# Design review: a minibinder against TusB

The target was TusB from Sodalis glossinidius, a small protein of the bacterial sulfur relay that modifies tRNA.

Target sequence: MLYTLSRSPYACDLAALLRIAQHGDDLLLLSDGVIAGLTGSPAACALGASPLTLHALENDIVARGLSAHLSPNIAIISYTDFVRLTEKQPQQMAW

Starting minibinder, 93 residues: SLREIRERLEELERFAGLIEDEELRRATLSHTRQVRELVAGANERLQRRILTVLNVVVVRFSDAKRAGTRESWRMAVDAFAEILGNLKRVAAN

The site centred on the TusB helix running from Tyr79 to Glu87. Beside it lay target Leu30 and Gln92, and a polar patch comprising Ser31, Asp32, Asp60 and Arg64. The binder met this surface with its third and fourth helices. All structures and binding effects described here were computed, not measured.

## 1. R45Y, V59N and N86W

On binder helix 3, Arg45 hydrogen-bonded to the backbone of target Glu87 and touched Pro90, while Val59 rested against target Ser6 and Leu30. On helix 4, Asn86 hydrogen-bonded to target Thr80 and contacted Val83.

Together, the mutations were predicted to be severely damaging, and the starting design remained the incumbent. The mutant could not be placed reliably on TusB, so contacts could not explain the loss, and no single mutation could be blamed.

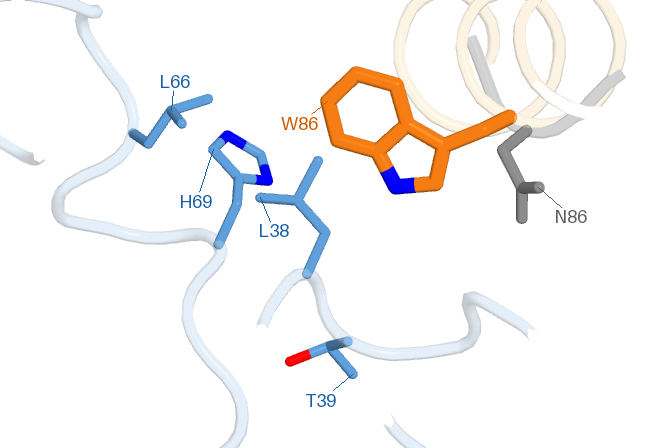
Binder N86W with target Leu38, Thr39, Leu66 and His69, the old binder overlaid on the new pose; the old side chain is gray, the new one orange and target residues blue. Throughout, dashed lines are the polar contacts of just the one model drawn; the text goes by what most predictions agree on, which may be fewer bonds.

## 2. V53I

Binder Val53, on helix 3, sat against target Phe82. Adding a carbon had a negative predicted effect, and valine stayed. Isoleucine kept the Phe82 contact and reached target Val83, while the hydrogen bond to target Gln92 passed from binder Asn55 to Thr52. The extra bulk may have nudged the helix out of its preferred fit.

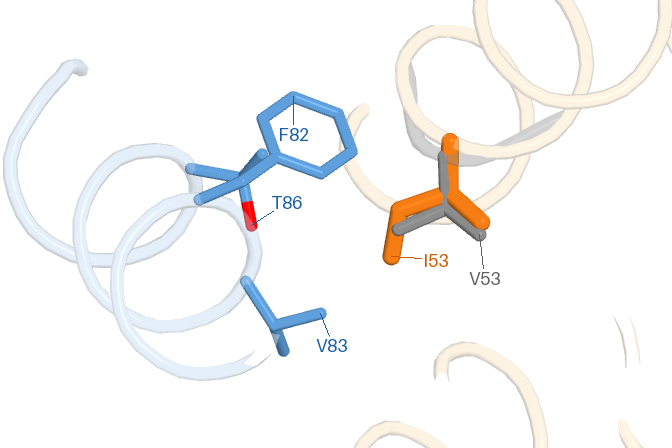
Binder V53I beside target Phe82, Val83 and Thr86.

## 3. V53Y

The next mutant put an aromatic ring in place of the same valine, opposite target Phe82. It was predicted to destabilize the complex greatly and was dropped.

Tyrosine touched target Phe82, Val83 and Thr86 and hydrogen-bonded to the last. Other polar contacts formed too, but binder Arg45 and Arg49 lost their hydrogen bonds to the target backbone. Both replacements at position 53 suggested limited room, with the larger side chain costing more.

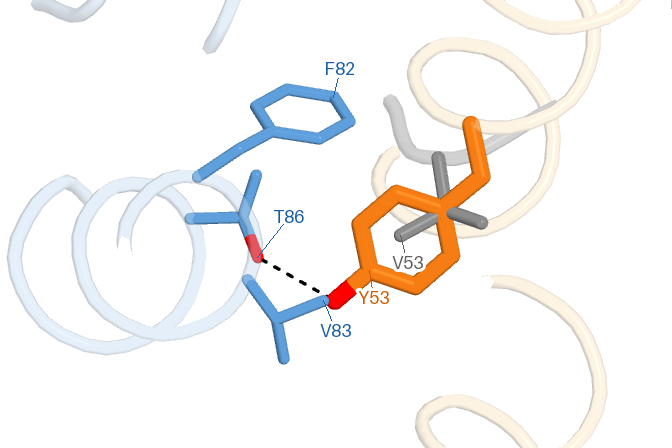
Binder V53Y with target Phe82, Val83 and Thr86.

## 4. I83L

Binder Ile83, on helix 4, contacted target Tyr79. The switch to leucine was predicted to be advantageous, and this mutant became the incumbent. Leucine touched target Phe82 as well as Tyr79. It has the same size as isoleucine but branches farther from the backbone, which probably let it fit against both rings.

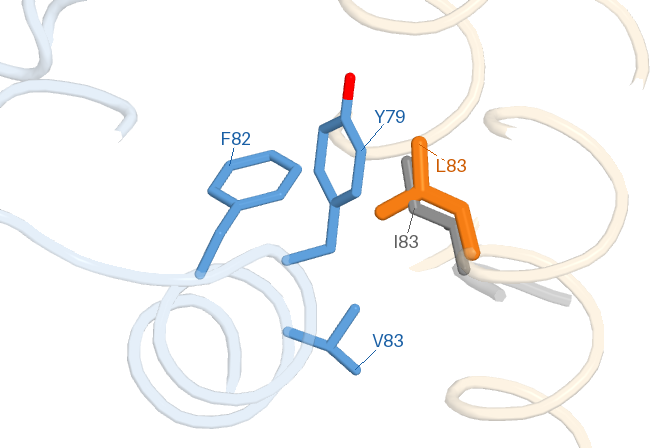
Binder I83L near target Tyr79, Phe82 and Val83.

## 5. R60S

Binder Arg60, on helix 3, formed a salt bridge with target Asp60. With serine there, the design was slightly less likely to bind, by the model, and the incumbent stood. Serine only grazed target Tyr79. Binder Asp63 gained a salt bridge to target Arg64, among other shifts, but these apparently did not quite make up for the lost long side chain.

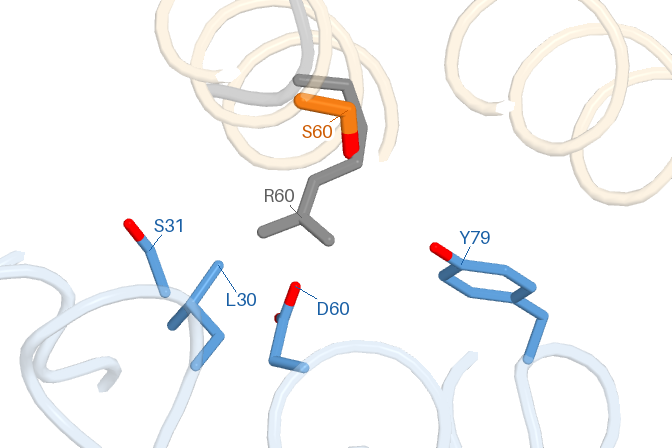
Binder R60S among target Leu30, Ser31, Asp60 and Tyr79.

## 6. R60E

This mutation reversed the charge of the arginine paired with target Asp60. The predicted effect was slightly positive, and R60E was carried forward.

Glutamate lay close to the like-charged Asp60, normally an unfavorable arrangement, while binder Asp63 again paired with target Arg64. That bridge may have helped, but the serine mutant had it too, so the contacts did not fully explain the small gain.

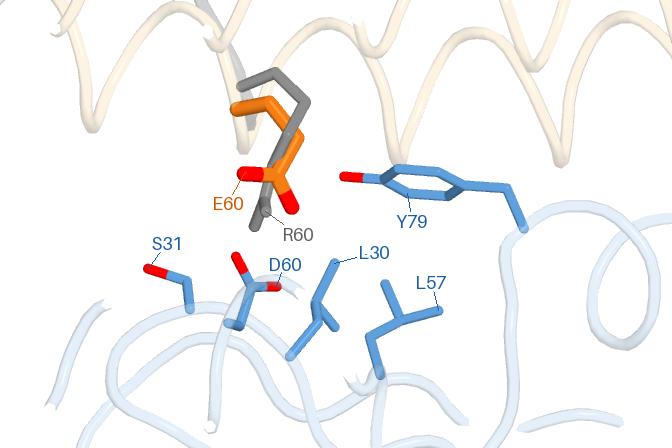
Binder R60E with target Leu30, Ser31, Leu57, Asp60 and Tyr79.

## 7. R49I, A67G and N93S

Binder Arg49, on helix 3, lay across target Thr86 and Glu87, hydrogen-bonding to Thr86 and the Val83 backbone. Binder Ala67, on the same helix, and the terminal Asn93 had no lasting contact with TusB.

The combination was predicted to stabilize the complex, and all three mutations entered the incumbent. Ile49 still lay against Thr86 and Glu87, without the hydrogen bonds, while Gly67 and Ser93 stayed off the interface. Binder Arg48 gained a hydrogen bond to the backbone of target Pro90, binder Glu82 gained one to target Thr80, and binder Glu60 settled against target Tyr79. Binder Asn55 lost its bond to target Gln92. A compact hydrophobic residue at 49 may have seated the helices better, although its effect was never isolated.

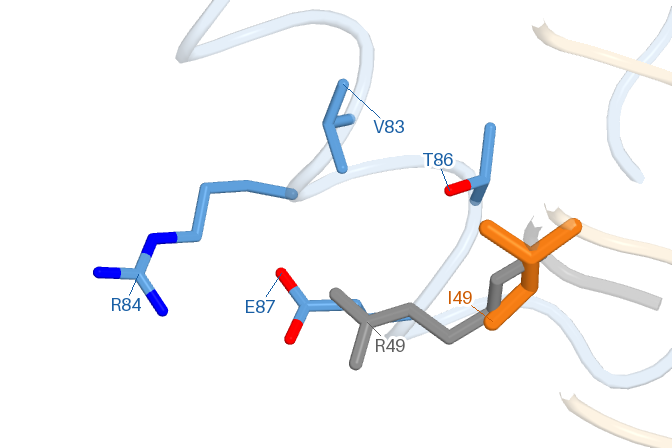
Binder R49I alongside target Val83, Arg84, Thr86 and Glu87.

## 8. R48V, D63S and A79W

On binder helix 3, Arg48 bonded to the backbone of target Pro90, and Asp63 engaged target Ser31 and Arg64 while lying near Asp60. Binder Ala79, on helix 4, touched target Tyr79.

The predicted effect was strongly negative, and the mutant was discarded. No dependable binding arrangement emerged. Removing polar contacts or crowding Tyr79 with tryptophan could each have contributed, but the causes could not be separated.

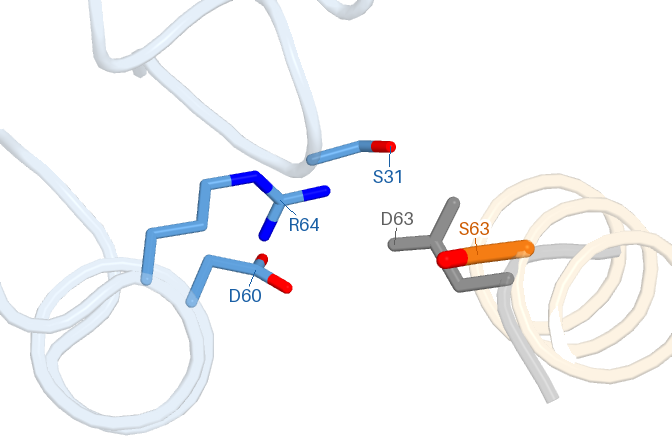
Binder D63S with target Ser31, Asp60 and Arg64.

## 9. E60H

Binder Glu60 now leaned on target Tyr79, close to target Asp60. Histidine was predicted to be tolerated, with no clear gain, so glutamate stayed. The new ring kept the Tyr79 contact and added a hydrogen bond to it. However, binder Glu82 lost its bond to target Thr80, and binder Arg89 no longer packed against target Arg84. These changes may have cancelled out.

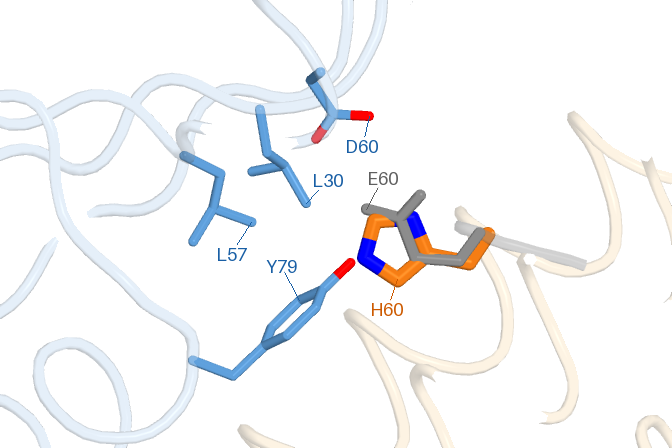
Binder E60H near target Leu30, Leu57, Asp60 and Tyr79.

## 10. E60R

The original arginine was restored in place of the glutamate facing target Asp60 and Tyr79. By the model, this mutant was about as likely to bind as the incumbent, which was retained.

Arginine recovered the Asp60 salt bridge and hydrogen-bonded to Tyr79. The bridge from binder Asp63 to target Arg64 disappeared, as did the helix 4 contacts lost with histidine. Glutamate's earlier slight advantage was thus not evident in this background.

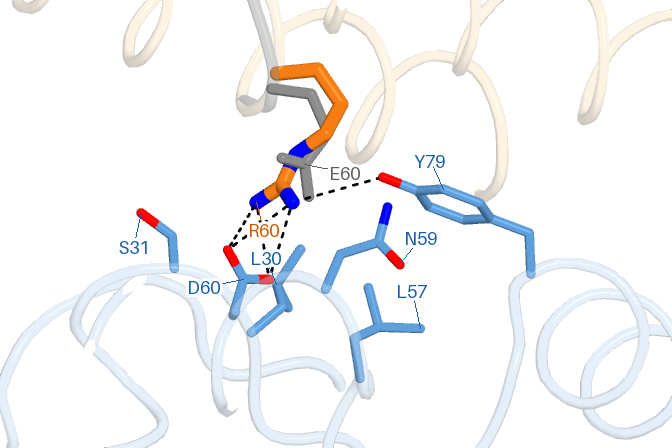
Binder E60R among target Leu30, Ser31, Leu57, Asn59, Asp60 and Tyr79.

## 11. R89T

Binder Arg89, on helix 4, formed a salt bridge with target Glu87 and lay against target Arg84 despite their shared charge. Shortening it to threonine was predicted to be damaging, and arginine was kept. Threonine made no persistent contact with TusB, and binder Val53 and Glu60 lost their packing against target Phe82 and Tyr79, respectively. Arginine's reach and charge probably helped secure this end of the interface.

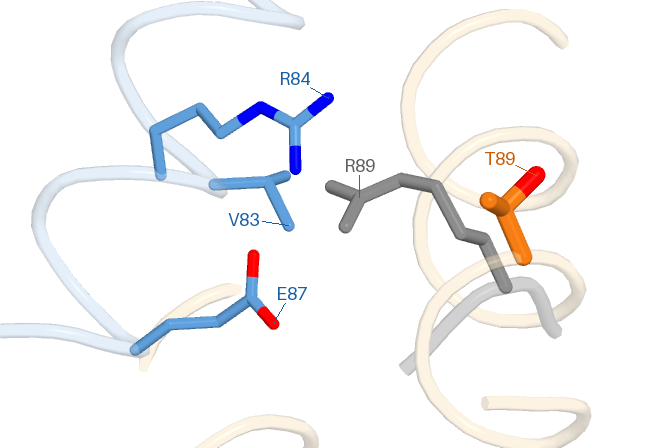
Binder R89T opposite target Val83, Arg84 and Glu87.

## 12. V59T, E60Q and K88E

Binder Val59 touched target Ser6 and Leu30, and binder Glu60 sat by target Asp60 and Tyr79. Binder Lys88, on helix 4, had no consistent partner on TusB.

The combined predicted effect was neutral, leaving the incumbent unchanged. Thr59 retained only the Leu30 contact, Gln60 hydrogen-bonded to Asp60 and Tyr79, and Glu88 remained uninvolved. Relief of charge repulsion may have offset lost contacts with target Ser6, Thr80 and Arg84, but the individual effects were unresolved.

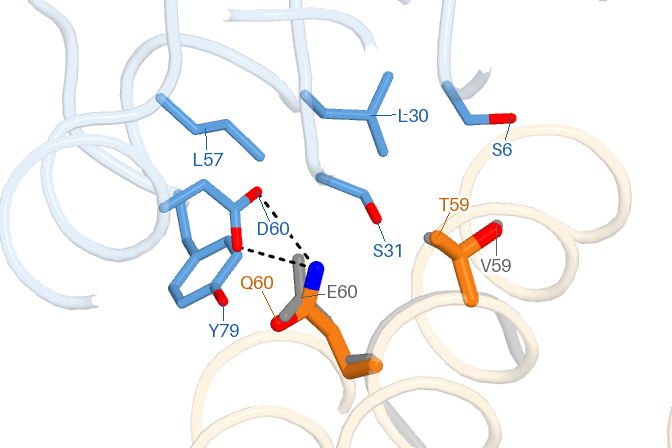
Binder E60Q and V59T with target Ser6, Leu30, Ser31, Leu57, Asp60 and Tyr79.

## 13. L83F

Binder Leu83 lay against target Tyr79 and Phe82. Phenylalanine was predicted to destabilize the complex and was not adopted. It touched both rings and also target Val83, but binder Thr52 and Val53 lost contact with Phe82, as did binder Glu60 with Tyr79. The larger side chain probably pushed helix 3 away from these residues.

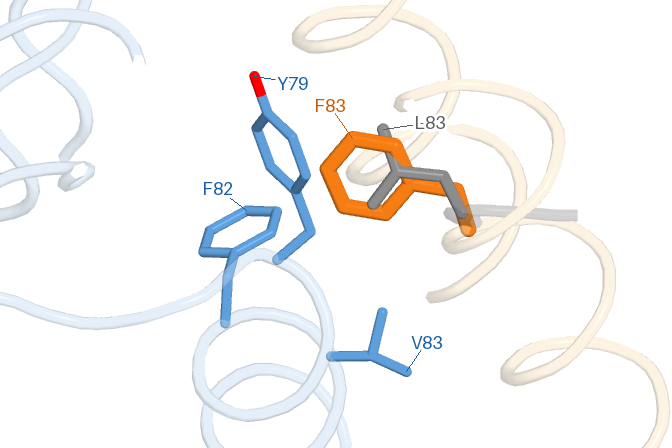
Binder L83F beside target Tyr79, Phe82 and Val83.

## 14. V90Y

Binder Val90, near the end of helix 4, touched target Glu87. The tyrosine mutant was far less likely to bind, by the model, so valine remained.

Tyrosine still contacted Glu87, but binder Arg48, Val53 and Glu60 lost their respective contacts with target Pro90, Phe82 and Tyr79. Binder Asp63 also came close to the like-charged target Asp32. Accommodating the ring may have shifted the whole binder.

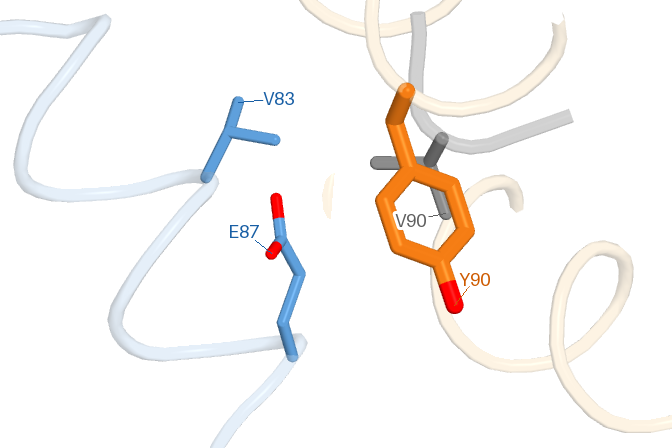
Binder V90Y with target Val83 and Glu87.

## The final design and what the target favors

The best design was mutant 7, carrying R49I, R60E, A67G, I83L and N93S. It was predicted to be far more likely to bind than the starting design, and its interface was modelled with confidence.

Final sequence: SLREIRERLEELERFAGLIEDEELRRATLSHTRQVRELVAGANERLQRIILTVLNVVVVEFSDAKRGGTRESWRMAVDAFAELLGNLKRVAAS

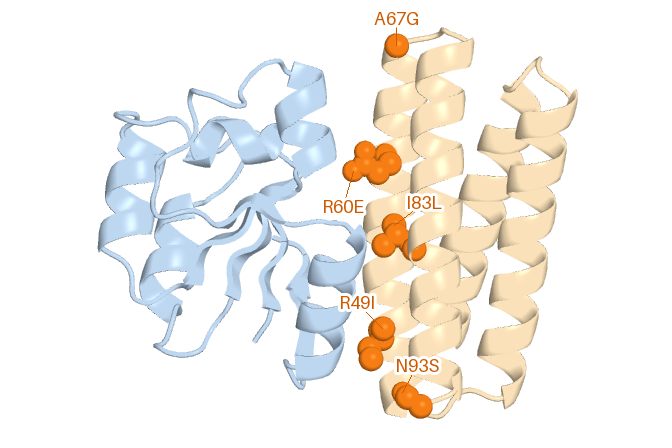
The final complex, with TusB pale blue, the binder pale orange and side chains that differ from the start as orange spheres.

The predictions favored a core of modestly sized side chains over target Leu30, Tyr79 and Phe82, supplied by binder Thr52, Val53, Val56, Val59, Ala79 and Leu83. The clearest preferences were valine at 53 and leucine at 83. Isoleucine at binder position 49 extended this surface to target Thr86 and Glu87, although its support came only from a combined mutant.

Around the core, the favored design kept polar contacts. Binder Arg45 and Arg48 bonded to the target backbone, Asp63 and Arg66 paired with target Arg64 and Asp32, and Glu82 and Asn86 bonded to target Thr80. Binder Arg89, paired with target Glu87, was the only one of these tested alone, and the long cationic side chain was preferred to threonine. Binder position 60 accepted larger polar residues of either charge, with serine slightly disfavored.

The predictions argued most consistently against added bulk at binder positions 53, 83 and 90. Aromatic rings there kept or gained local contacts but disturbed others, so the favored side chains were those that appeared to let both helices sit against TusB together.